Side-chain recognition between a nanobody and an SMI1/KNR4 family protein

The target is an SMI1/KNR4 family protein with the sequence: MSVIEDLWREFRLPIRNALHFRDGRSYDVVIDPDSPSGLRVRDSFDLADYVASRPDWTSEVDGLASVEREDGDLLWAGDGSYGSEGFVARLQSDRTVVWAIFFTDSNPFTEIRTSGPHATFLSTSGVKITLDVDDPRV

The starting binder is a nanobody of 118 residues: EVQLVESGGGLVQPGGSLTLSCAASGSISSLNLMAWYRQAPGKKRELVAGIRSSGITFYMDSVKGRFTISRDNAKNSVYLQMNSLRAEDTAVYYCAAKERRSFEPSYWGQGTLVTVSS

The two are predicted to dock like this:
């Protein structure tokens, strides 16, 4: 079981601008309104090392919007423990994580719009992220 | 079961102010969010402002600086102070409440109409 799966059982994400996959891969991200997706995915990092050095540096997340996919998976988006934080995620039907992205300064995400394999997530501060939900790196 | 009752809507001129109130009753200990949504005719319901039980607040961009959400825990009530009202603020305003880890708000009030017109 990966570190991110352990954290997700408690609906917690590390406090870091990052994309996490269930298999344990993690990538730094940057909000970039000039890019087509609104997001740039950067280098990978070792989540286990990060969490081990900062075991309490996590935020509890909770959702404000969801969309059920035709395959039974869920898109879910919302906030963290602080008002500047937000998250977006894809879950299996049993609420286990497929991938999740946490943002320290997006504000909460409150709207999800879907079109084919893509979803657009909007925050209360106007952050707009458009992702291929099958692989949000692309 | 949670019950939410809104009040304070009405007719107001542009530039005016209103305060909306939402009183919560019932099994309220599990709630972690109270929020105001609004729905104008022909539009989707949209979140206006929210307040977490922690005290964290958030607002949609178009109302930030004009609207203030606040809470009175002793009265289990949430308020929306609306200042500098504009015609585009005309909508039915709904109080909503969410339990921790629900995907979306589960409890809704009946709505209170706010009309901003000359």
């Amino acid at each position: 079981m990966s570190v991110i799966e352990d954290l997700w059982r408690e609906f917690r994400l590390p406090i870091r601008n990052a994309l996490h996959f269930r298999d344990g891969r993690s990538y730094d991200v940057v909000i970039d309104p000039d890019s087509p997706s609104g997001l740039r995915v950067r280098d990978s990092f070792d989540l286990a090392d990060y969490v081990a050095s900062r075991p309490d540096w996590t935020s509890e997340v909770d959702g404000l919007a969801s969309v059920e996919r035709e395959d039974g998976d869920l898109l879910w988006a919302g906030d963290g423990s602080y008002g500047s934080e937000g998250f977006v995620a894809r879950l299996q039907s049993d609420r286990t994580v497929v991938w999740a992205i946490f943002f320290t300064d997006s504000n909460p995400f409150t709207e999800i719009r879907t079109s084919g394999p893509h979803a657009t997530f909007l925050s209360t501060s106007g952050v707009k992220i458009t992702l291929d939900v099958d692989d949000p790196r692309v | 079961e949670v019950q939410l009752v809104e009040s304070g809507g009405g007719l107001v001129q542009p530039g005016g102010s209103l305060t909306l109130s939402c009183a919560a009753s019932g099994s309220i200990s599990s709630l972690n969010l109270m929020a105001w949504y609004r729905q104008a005719p022909g539009k989707k319901r949209e979140l206006v402002a929210g307040i977490r039980s922690s005290g964290i607040t958030f607002y949609m961009d178009s109302v930030k600086g004009r609207f203030t959400i606040s809470r009175d825990n002793a009265k289990n009530s949430v308020y929306l102070q609306m200042n500098s009202l504009r015609a585009e603020d005309t909508a039915v305003y709904y109080c909503a409440a969410k339990e921790r880890r629900s995907f979306e708000p589960s409890y809704w009030g009946q709505g209170t109409l706010v009309t901003v017109s000359s």

Residues are numbered sequentially along each chain, without an antibody numbering scheme. All structures are predicted, and every effect on binding is judged from these computed interfaces rather than measured.

The site combines acidic and nonpolar surfaces. At the start, target Glu60, Asp62 and Asp79 pair with basic binder residues: Arg52 in CDR2, and Lys98, Arg100 and Arg101 in CDR3. Target Leu74, Trp76 and Leu91 receive binder Phe103, while the target loop around Ser81 and Tyr82 meets binder Ile56. Each candidate is made from the best design so far, called the template.

1. Once I56W is made in CDR2, the binder is predicted to grip the target about as tightly as the template does. Isoleucine rests against target Ser81 and Tyr82, whereas tryptophan lies against Gly83 and Pro108. Binder Leu47 gains contact with target Thr110, and binder Arg52 loses its salt bridge to target Asp62. The larger ring appears merely to trade one patch of surface for another, and it is not kept.

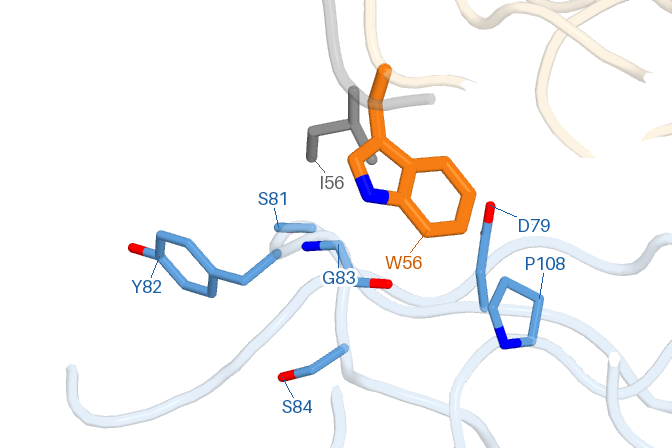
I56W beside target Ser81, Tyr82, Gly83 and Pro108, with the old side chain gray, the new one orange and target residues blue. Dashes in these pictures mark polar contacts in a single prediction; only those that persist from model to model count as bonds in the text.

2. The replacement under evaluation is R52N in CDR2, and the candidate is modelled to be as tight a binder as the template. Arginine forms salt bridges with target Asp62 and Asp79, while the shorter, neutral asparagine only grazes Asp79. The contacts do not explain why this loss is tolerated. The template stays as it is.

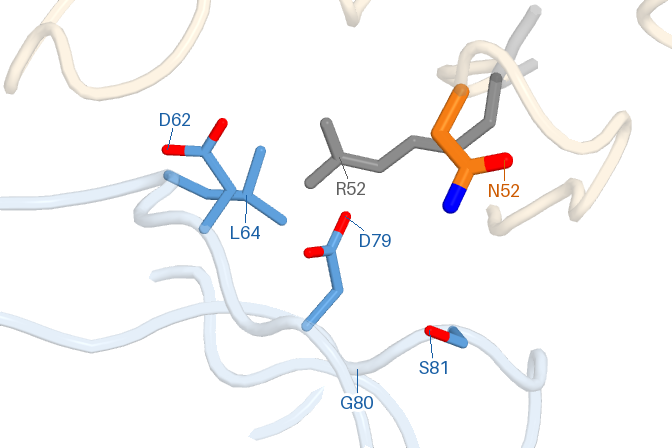
R52N with target Asp62, Asp79 and their neighbors.

3. Grafting F103I onto the template's CDR3 leaves its predicted grip essentially unchanged. Phenylalanine spreads across target Ser66, Leu74, Trp76, Leu91 and Arg95. Isoleucine reaches only Trp76 and Arg95, but its backbone keeps the hydrogen bond to Trp76. A smaller hydrophobic group seems sufficient here, although contacts also shift elsewhere. The template retains Phe103.

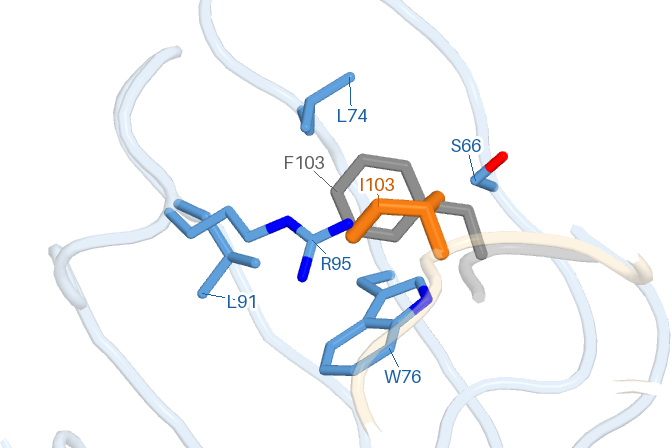
F103I among target Ser66, Leu74, Trp76, Leu91 and Arg95.

4. With S54N in CDR2 and R101F in CDR3, the binder is expected to hold the target more tightly than the template does. Binder Ser54 has no steady contact, and Asn54 only brushes target Ser81. At position 101, phenylalanine gives up arginine's salt bridge to target Glu60 and its hydrogen bond to the Glu10 backbone. It lies against target Phe11 and Glu60, and its own backbone still bonds to Asp62 and Arg95. Aromatic packing may be worth more here than the ion pair, though this candidate alone cannot apportion credit. Both replacements enter the template.

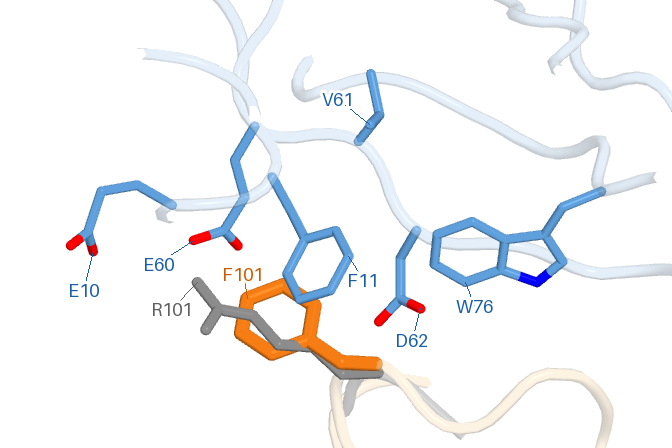
R101F beside target Glu10, Phe11, Glu60 and Asp62.

5. The next candidate carries L33I in CDR1 and K98Y in CDR3, and it is computed to be a looser binder than the template. Binder Leu33 sits against target Leu64, which isoleucine only skims. Tyr98 reaches that same leucine but forfeits lysine's salt bridge to target Asp62 and hydrogen bond to the Gly63 backbone. Binder Phe101 also loses contacts. Either replacement could be responsible, and neither is kept.

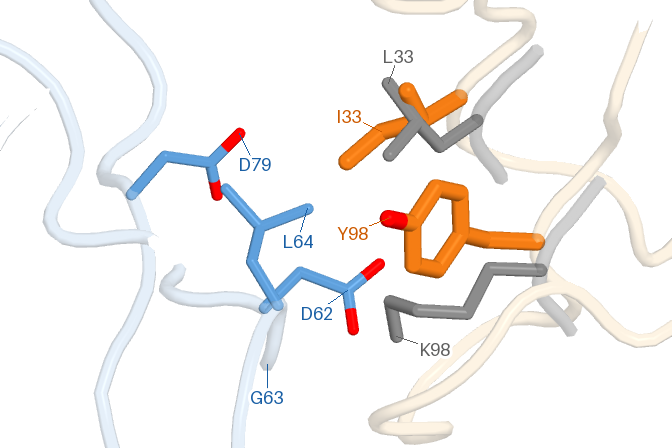
K98Y and L33I with target Asp62, Gly63, Leu64 and Asp79.

6. Introducing F101R into the template loosens its predicted grip. Arginine recovers the salt bridge to target Glu60 and the hydrogen bond to the Glu10 backbone. Because binder Asn54 remains, this reversal isolates position 101 and shows that the model prefers phenylalanine there. A plausible reason is that charged groups must shed water to pair, which offsets much of their attraction. The template keeps Phe101.

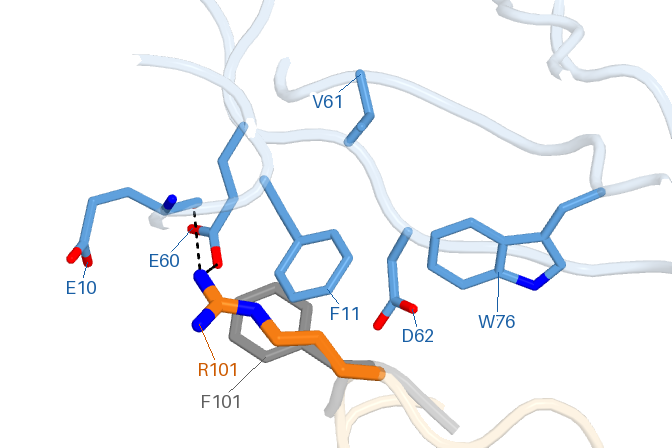
F101R beside target Glu10, Phe11 and Glu60.

7. Once F58L in CDR2 and F101L in CDR3 are made, the binder is predicted to grip more loosely than the template does. Leu58 still meets target Leu64 and Pro108 but misses Gly83, and Leu101 meets target Phe11 but misses Glu60. The backbone of binder Phe103 also loses its hydrogen bond to target Trp76. Leucine probably covers less surface than a flat ring, although the cost cannot be assigned to either position. Both replacements are dropped.

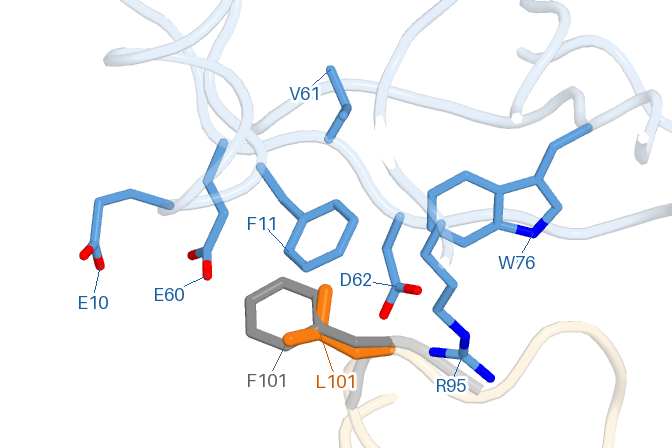
F101L with target Phe11, Glu60, Trp76 and Arg95.

8. Here I56K in CDR2 and F101Q in CDR3 are evaluated, and the modelled binder is about as tight as the template. Where Ile56 touches only target Tyr82, lysine adds a salt bridge to Asp79, a hydrogen bond to the Gly80 backbone and contact with Ser81. Binder Gln101 stays against target Phe11 and hydrogen-bonds to Glu60. The replacements may each be neutral, or a gain at one may cancel a loss at the other. The template is unchanged.

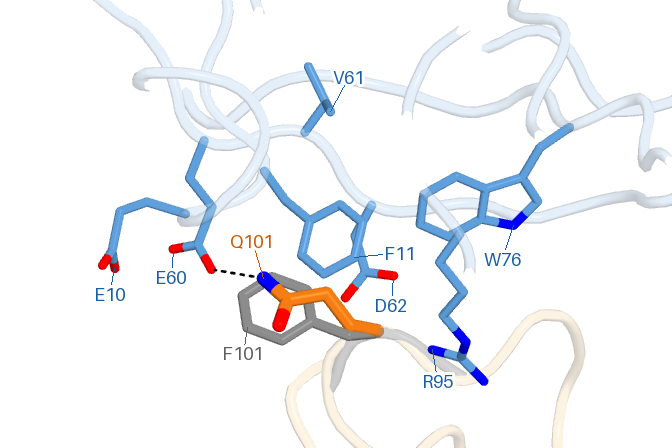
F101Q with target Phe11, Glu60, Asp62 and Arg95.

9. Grafting L33N in CDR1 and S102I in CDR3 onto the template greatly loosens its computed grip. In the template, Leu33 rests on target Leu64, and Ser102 lightly touches target Asp62, Gly63 and Trp76. The candidate cannot be placed reliably on the target, so its contacts are unknown. A polar amide may suit the leucine surface poorly, or a branched side chain may crowd position 102. Neither is carried forward.

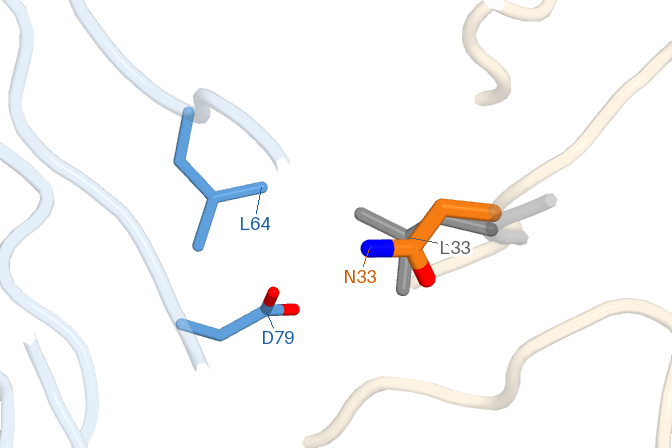
L33N with target Leu64 and Asp79.

10. With I56S made in CDR2, the binder is expected to grip more tightly than the template does. Serine exchanges isoleucine's contact with target Tyr82 for a hydrogen bond to the Gly83 backbone, and binder Asn54 now bonds to the backbone of target Ser81. Since neither tryptophan nor lysine (tried with a second replacement) brings a gain, a small polar residue may be what lets CDR2 settle against this loop's main chain. Ser56 joins the template.

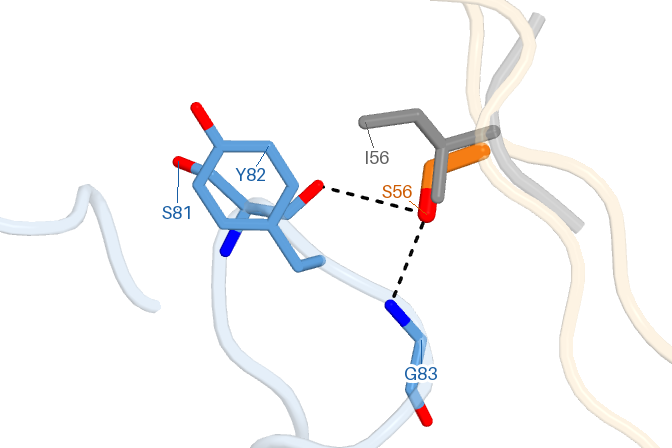
I56S beside target Ser81, Tyr82 and Gly83.

11. The CDR2 pair F58R and Y59Q is evaluated next, and the candidate is predicted to be a far looser binder than the template. Binder Phe58 normally covers target Gly83 and Pro108, while the backbone of Tyr59 bonds to target Asn107 and Thr124. No dependable arrangement of the new complex emerges. Exchanging adjacent rings for flexible polar chains may remove both packing and local support, but their effects cannot be separated. The template keeps both aromatic residues.

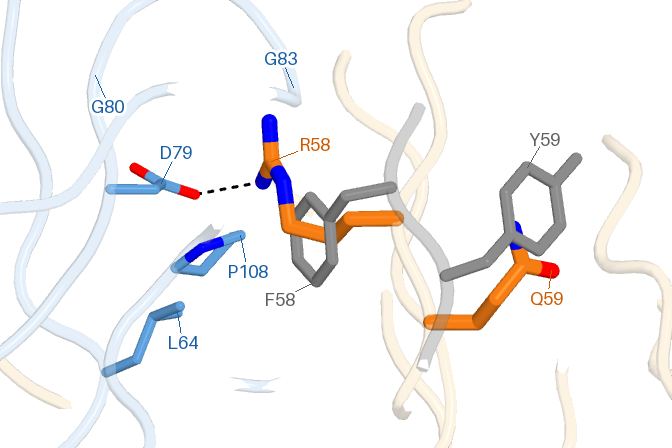
F58R and Y59Q with target Leu64, Gly83 and Pro108.

12. Adding S30I in CDR1 and K98I in CDR3 to the template improves its modelled grip. Position 30 makes no steady target contact with either side chain. Ile98 abandons lysine's bonds to target Asp62 and Gly63 and leans on Leu64, which binder Leu47 now also reaches. Binder Phe101 loses its contacts with target Glu60 and Asp62. Compact nonpolar packing around Leu64 may outweigh these losses, but the Tyr98 candidate shows that reaching this leucine is no guarantee, and an indirect contribution from Ile30 remains possible. Both replacements are kept.

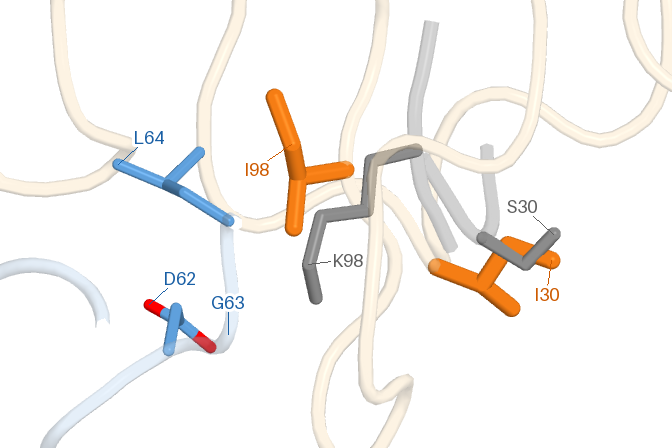
K98I and S30I with target Asp62, Gly63 and Leu64.

13. Once N32D is made in CDR1, the binder is predicted to hold the target far more loosely than the template does. Asparagine lies against target Asp62 and hydrogen-bonds to it, whereas the aspartate candidate has no trustworthy bound position. The side chains are nearly the same size, so the likely cause is chemical: a hydrogen-bond donor becomes a negative charge facing another carboxylate. The template retains Asn32.

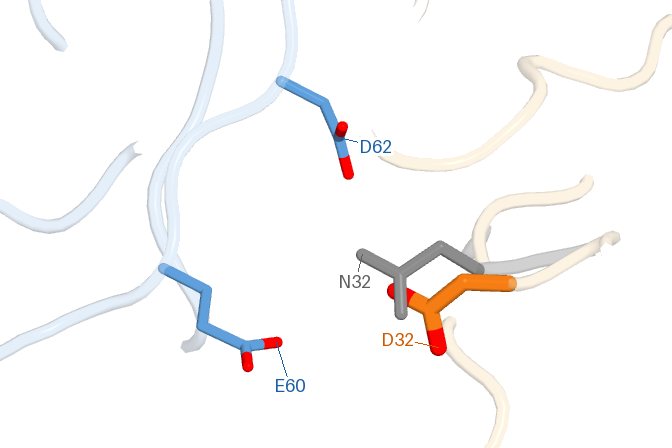
N32D with target Glu60 and Asp62.

14. The replacement examined here is R52K in CDR2, and it gives a far looser computed binder than the template. Arginine by now pairs with target Asp79, bonds to the backbones of Gly80 and Gly83, and lies along Ser81 and Tyr82. Lysine adds a salt bridge to Asp62 but loses Gly83 and Tyr82, and binder Glu104 loses contacts at target Ala65 and Ser66. Arginine's broad guanidinium group may organize this loop in a way an amine cannot. Asparagine is tolerated in the starting design, however, so any such need probably depends on the replacements made since. Arg52 stays.

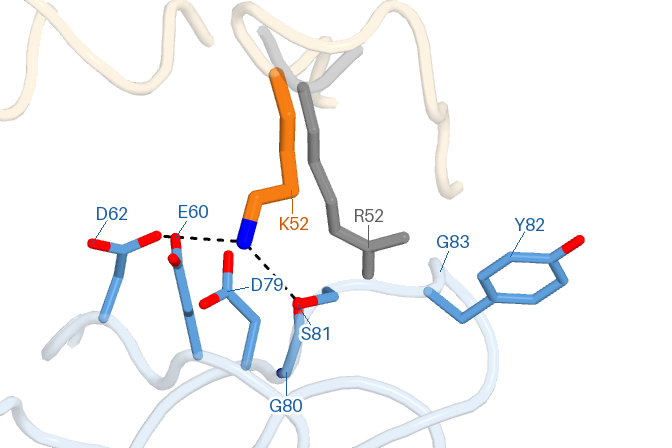
R52K with target Asp62 and the loop from Asp79 to Gly83.

15. Grafting E99A onto the template's CDR3 improves its predicted grip. Glutamate only grazes target Asp62, and alanine has no steady contact. Nearby, binder Asn32 gains a hydrogen bond to target Glu60, and binder Arg100 leaves target Val61 and Asp62 for a salt bridge with Glu10. Removing a negative charge beside an acidic surface plausibly relieves repulsion and lets the neighbors rearrange. Ala99 is kept.

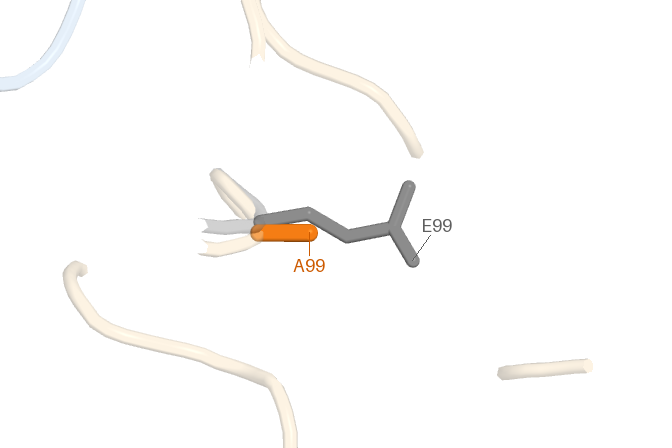
E99A, with no target residue close enough to be drawn.

This last candidate is the best overall. It carries S30I, S54N, I56S, K98I, E99A and R101F, has a confidently modelled interface, and is predicted to bind far better than the starting nanobody.

Its sequence is: EVQLVESGGGLVQPGGSLTLSCAASGSISILNLMAWYRQAPGKKRELVAGIRSNGSTFYMDSVKGRFTISRDNAKNSVYLQMNSLRAEDTAVYYCAAIARFSFEPSYWGQGTLVTVSS

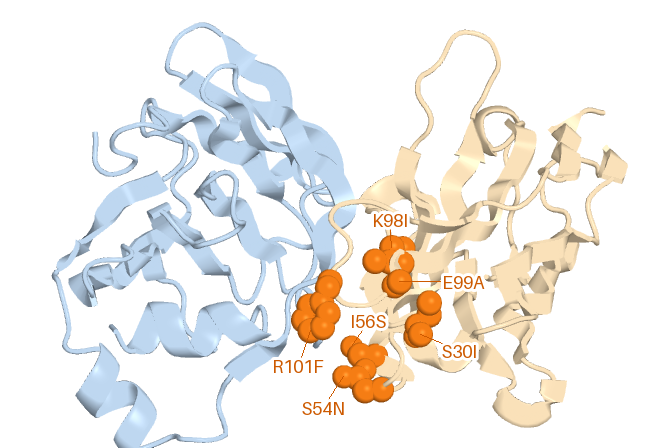
The whole final complex, with the target pale blue, the binder pale orange and the side chains that differ from the start as orange spheres.

The predictions favor a binder that meets this target's acids with hydrogen-bond donors and well-placed positive charges: Asn32 at target Glu60 and Asp62, Arg100 at Glu10 and Glu60, and Arg52 at Asp79. Against the target backbone from Gly80 to Gly83, they favor a small polar residue at binder position 56, accompanied by Asn54 and Arg52.

Elsewhere they favor nonpolar packing, with binder Phe101 on target Phe11 and, on the evidence of paired replacements, binder Ile98 on target Leu64 and binder Phe58 on target Pro108. Binder position 103 accepts phenylalanine or isoleucine against target Trp76. The changes to avoid are acidic side chains at binder positions 32 and 99, arginine at 101, lysine at 52 once the loop contacts have formed and, less certainly, loss of Leu33 or the rings at 58 and 59. Even on this acidic site, an added salt bridge does not by itself mean tighter predicted binding.